Engineer: The target is a nuclear transport factor 2 family protein from Alphaproteobacteria: MDYEEKHKLARAFLSVLANPDEATAGAVTSPDMVWSFPGSSRISGEAHGLEQIMKRARTIAEFGVKVEIQHATFDLAGRVSMILHNTAFRNGRNLDERVSAVFTLRGDKIVRLDTYLSDVAMAETFFS

The starting nanobody, numbered sequentially, is: QVQLQESGGGSVQAGGSLTLSCAASGYILILFYMGWFRQAPGKENEGVAAIQPFLDSTTYADSVKGRFTISRDNAKDTVYLRMNSLKPEDTAIYYCASTNSVRFNWDEFKYWGQGTQVTVSS

Analyst: Every structure and outcome here is computed, with nothing measured in a lab.

Engineer: Were the binder to carry L31G and Y33R, how would it fare?

Analyst: Likely worse than the start. In CDR1, L31 rests against target H7 and its backbone hydrogen-bonds to target R11, which Y33 grazes. The variant has no reliable pose. Glycine may loosen the loop, or arginine repel R11.

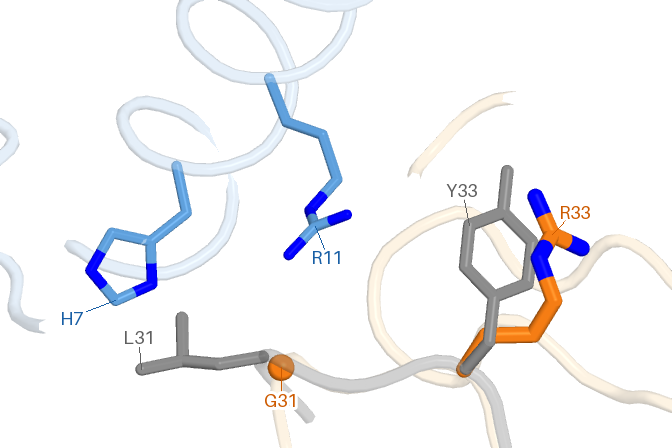
L31G and Y33R overlaid on the earlier pose near target H7 and R11, with old side chains gray, new ones orange and target residues blue. Here and below, any dashes link polar atoms that lie close in one sampled model; some don't hold up in repeat predictions, and the text doesn't count them.

Engineer: Would E108A in CDR3 hurt binding?

Analyst: Yes, it's predicted to hurt. E108 only brushes target K66, yet the alanine variant cannot be placed with confidence. So faint a contact hardly explains that, though the negative charge may matter.

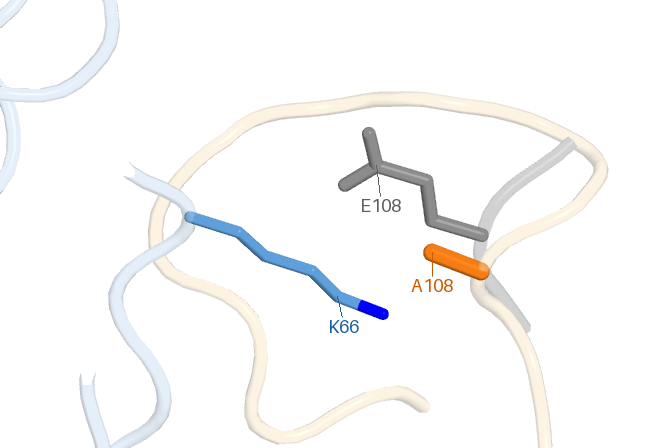
E108A beside target K66.

Engineer: Should I expect F32L with N100Q to boost binding?

Analyst: No, expect a decline. F32 skims target R11, while N100 lies against target E68 and hydrogen-bonds to the target's I69 backbone. No dependable pose remains. The longer glutamine may fit poorly against that strand, but either substitution could be responsible.

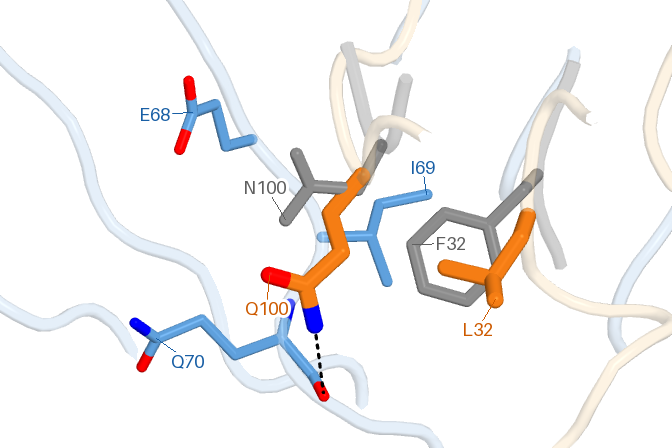
N100Q and F32L with target E68, I69 and Q70.

Engineer: How would L31E with Y33P compare?

Analyst: Likely worse, so the start remains the current lead. The pose becomes uncertain, leaving no clear counterpart to L31's contacts with target H7 and R11. Proline may distort CDR1, or glutamate may poorly replace a hydrophobic side chain.

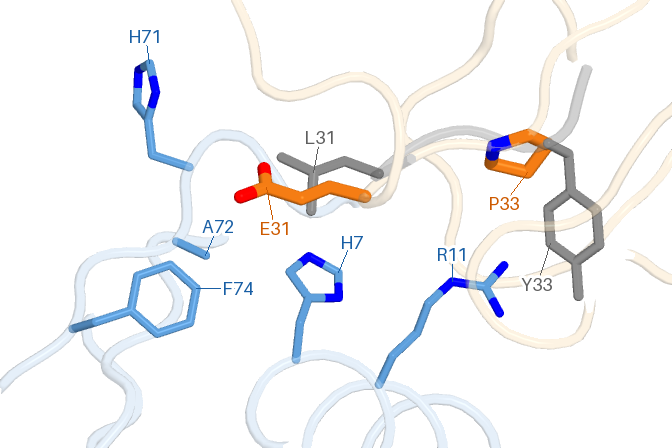
L31E and Y33P near target H7, R11 and H71.

Engineer: Would L29Y with S101Q hurt?

Analyst: No, they're predicted to help greatly, and become the current lead. L29 has no stable contact, whereas Y29 lies against target H7 and F74, plausibly suiting those aromatic rings. Position 101 trades a backbone hydrogen bond to target R11 for contact with target K66. The pose shifts and binder E108 gains a salt bridge to K66, so neither substitution gets sole credit.

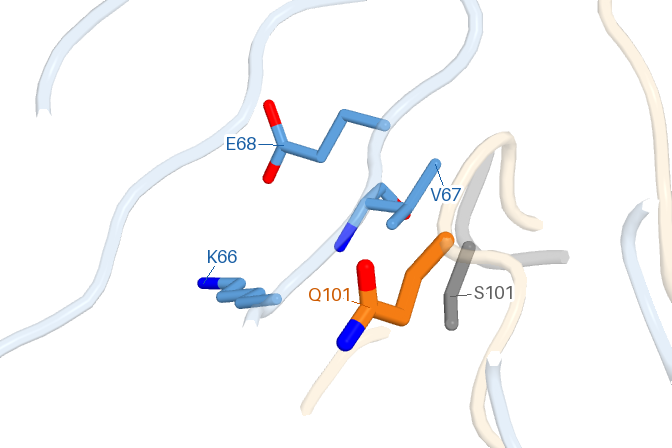
S101Q beside target K66, V67 and E68.

Engineer: Should I expect a boost from F54I in CDR2?

Analyst: No, expect no real change, so F54 stays. Isoleucine keeps phenylalanine's contacts with target K8 and R11 and adds A12. In this pose, either hydrophobic shape seems adequate against the helix.

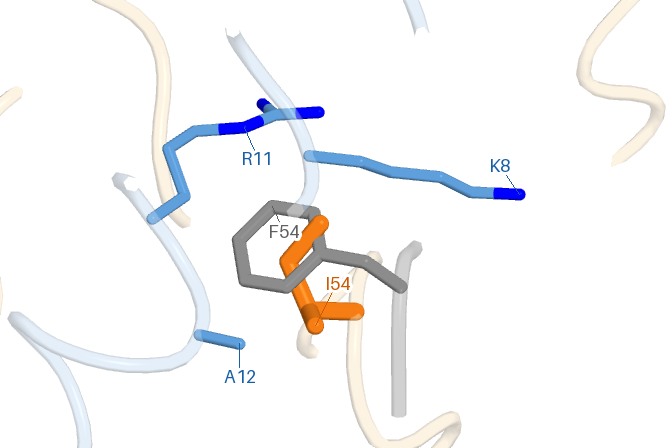
F54I near target K8, R11 and A12.

Engineer: Were the binder to carry F32A, how would it fare?

Analyst: Likely better, and it becomes the current lead. F32 presses against target R11, S15 and I69. Alanine gives that up, but its backbone hydrogen-bonds to R11, as L31's no longer does. Binder framework residues R72 and N74 gain a salt bridge and a hydrogen bond, respectively, to target E4. Removing bulk perhaps lets the binder settle more favorably.

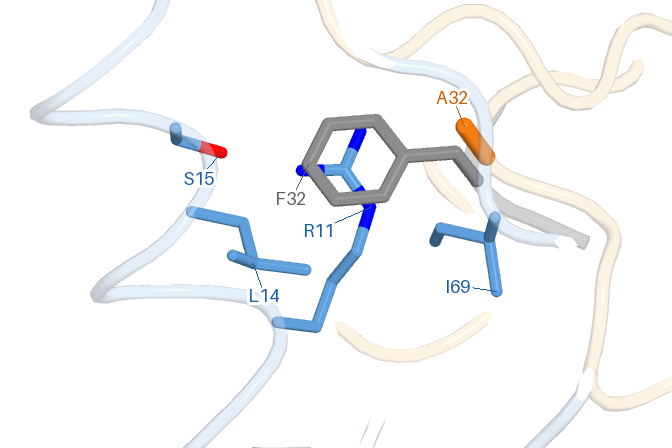
F32A with target R11, L14, S15 and I69.

Engineer: Would I30Q with R103V hurt?

Analyst: Yes, they're predicted to hurt. I30 touches target I69 and Q70, while glutamine keeps only I69. Valine retains R103's contact with target A18, and binder N74 loses its bond to target E4. Those losses may contribute, but I can't separate the substitutions.

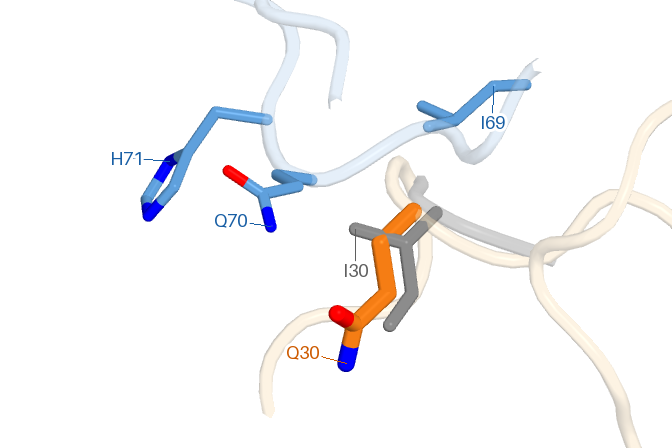
I30Q beside target I69, Q70 and H71.

Engineer: Should I expect I30S with A32G to boost binding?

Analyst: No, expect little change, and neither carries forward here. Serine still touches target I69 and Q70, and glycine keeps the backbone bond to target R11. Gains elsewhere, including binder Y29 against target A72, may offset losses such as binder R72's salt bridge.

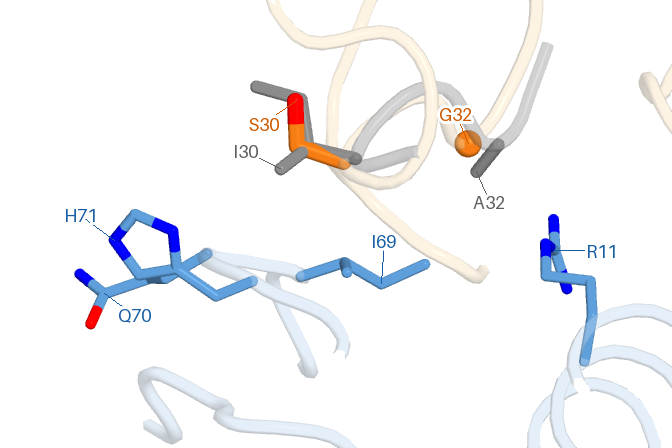
I30S and A32G near target R11, I69 and Q70.

Engineer: How would Y27N with F54R fare?

Analyst: Likely on par, so the current lead stands. Y27 rests on target H71 and hydrogen-bonds to the target's A72 backbone, while asparagine only grazes Q70 and H71. F54 now sits against target E4 and H7, where arginine adds a salt bridge and a hydrogen bond, respectively. Binder N74 loses its E4 bond. Gains and losses may cancel.

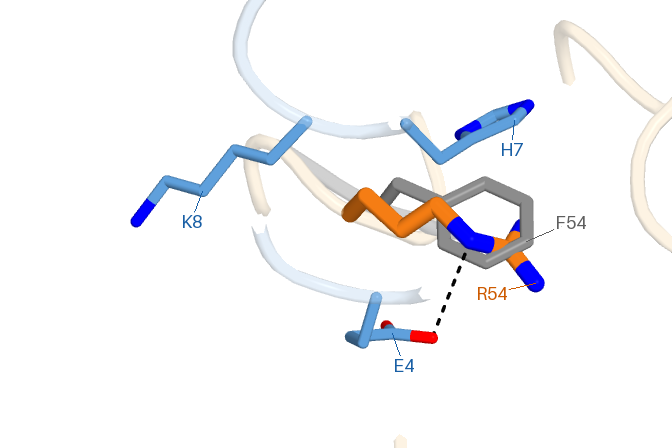
F54R with target E4, H7 and K8.

Engineer: Would L55K with V102F hurt?

Analyst: Yes, they're predicted to hurt badly. L55 covers target K8, R11 and A12, but lysine leaves that patch for a salt bridge with target D21. V102 nestles among target L14, V67 and I69. Phenylalanine keeps the backbone bond to V67 but loses the side-chain contact, reaching target R11 and S15. Binder A32 also loses its R11 bond. Crowding at 102 and lost hydrophobic cover at 55 are both plausible causes.

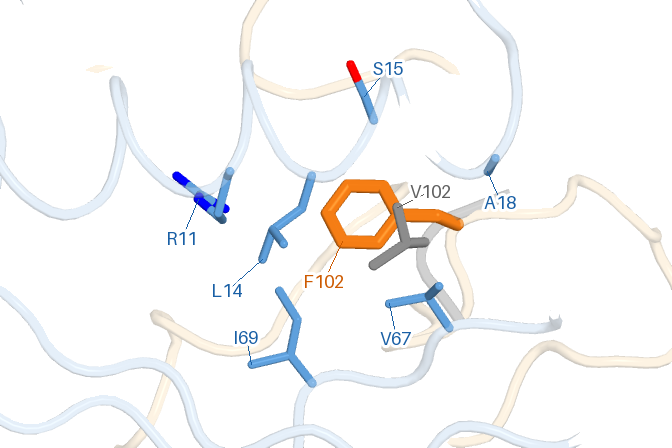
V102F among target R11, L14, S15, V67 and I69.

Engineer: Should I expect I30S with R103N to boost binding?

Analyst: Yes, a boost is likely, and this becomes the current lead. Serine preserves the contacts with target I69 and Q70. R103 touches only target A18, while asparagine also meets K66 and hydrogen-bonds to the target backbone at V65 and V67. Binder V102 gains target R11, though N100 loses a bond to target I69. The short amide appears to suit exposed backbone, but R103N is never tested alone.

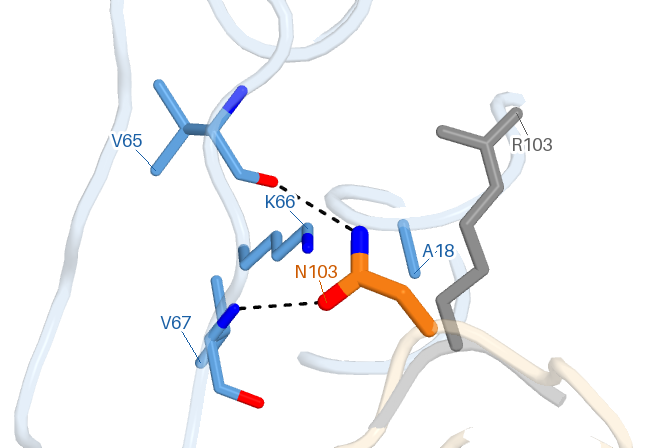
R103N beside target A18, V65, K66 and V67.

Engineer: Were the binder to carry L31D and L55G, how would it fare?

Analyst: Likely far worse. L31 has no lasting contact by now, and aspartate gains target H7, I69 and R11. But glycine abandons target K8, R11 and A12, the pose shifts, and binder Y27 and Y29 lose their bonds to target A72 and H7. The new contacts apparently cannot compensate.

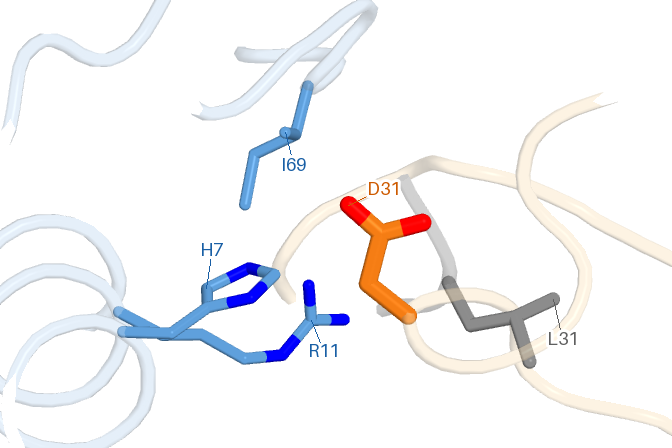
L31D near target H7, R11 and I69.

Engineer: Would A32G with Q101K hurt?

Analyst: Yes, they're predicted to hurt. Glycine keeps the backbone bond to target R11, while position 101 moves from target K66 to E68. Binder Q52 loses its hydrogen bond to R11, and L55 slips off target K8 and R11. A32G is tolerated in an earlier pairing, which casts suspicion on lysine without isolating it.

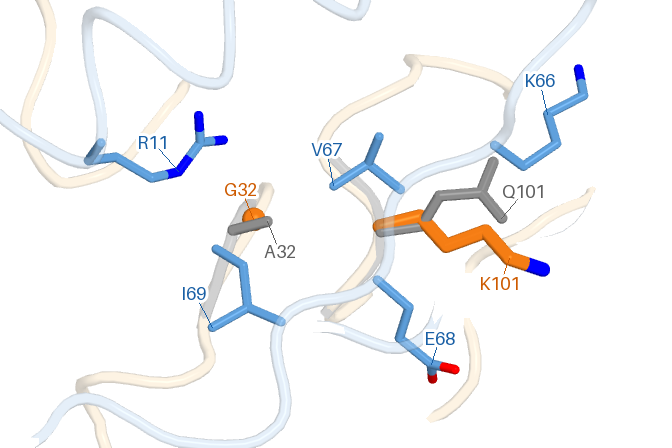
Q101K and A32G with target R11, K66 and E68.

Engineer: Should I expect a boost from E108D?

Analyst: No, expect no real change, so E108 stays. The shorter aspartate loses the salt bridge to target K66, suggesting that bridge is dispensable. Given alanine's earlier decline, charge may matter more than reach, although the surrounding design differs.

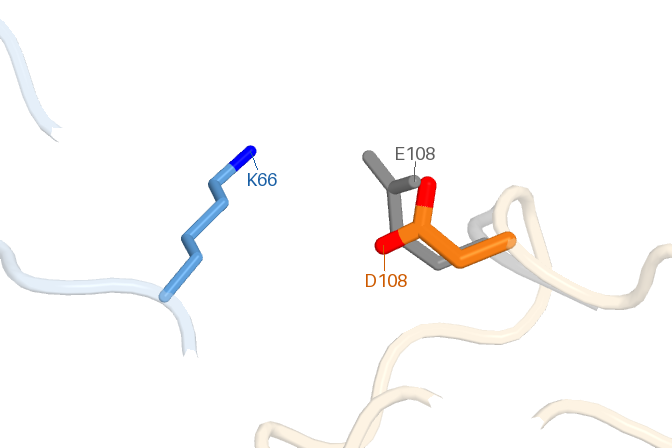
E108D near target K66.

Engineer: How would Y27F with Y29F fare?

Analyst: Likely far worse, with no trustworthy pose. Y27 engages target H71 and the A72 backbone, while Y29 lies against target H7 and F74, its backbone bonded to H7. Only the hydroxyls are removed, so at least one seems important. The tolerated Y27N pairing suggests position 27 can be compensated for.

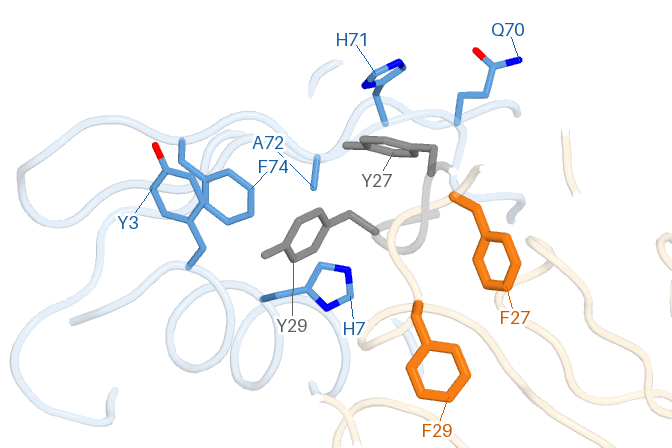
Y29F and Y27F overlaid on the earlier pose near target H7, H71, A72 and F74.

Engineer: Which design is best overall?

Analyst: The one carrying L29Y, I30S, F32A, S101Q and R103N. It is predicted to bind far better than the start, with a confidently modelled interface: QVQLQESGGGSVQAGGSLTLSCAASGYIYSLAYMGWFRQAPGKENEGVAAIQPFLDSTTYADSVKGRFTISRDNAKDTVYLRMNSLKPEDTAIYYCASTNQVNFNWDEFKYWGQGTQVTVSS

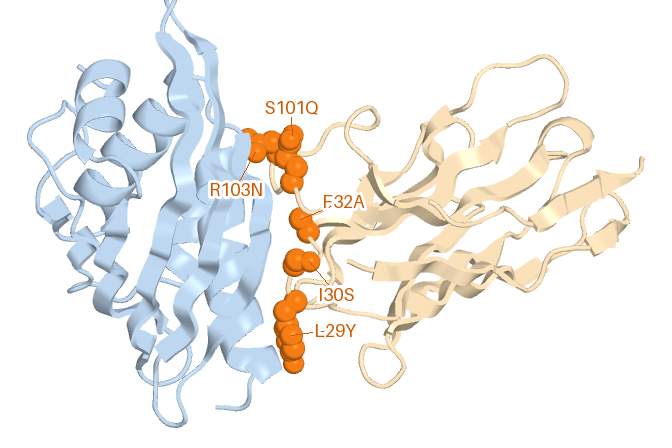
The final complex, with the target pale blue, the binder pale orange and side chains differing from the start as orange spheres.

Engineer: What does this target want from a binder?

Analyst: The predictions favor covering both its helix and the neighboring strand. In CDR1, that means tyrosines at 27 and 29 against target H71, H7 and F74, and a small residue at 32, with its backbone bonded to target R11. CDR2 favors leucine at 55 over target K8, R11 and A12, while 54 appears more permissive. In CDR3, N100 and a compact V102 pair with the target backbone at I69 and V67, Q101 meets target K66, and a short amide at 103 bonds to target V65 and V67. Binder R72, E108 and K110 supply salt bridges to target E4, K66 and E68, respectively, though aspartate also serves at 108.

The predictions disfavor alanine at 108 and removing both tyrosine hydroxyls. They also caution against bulk at 102, lysine at 101, and replacing L31 or L55, although those warnings all come from paired substitutions.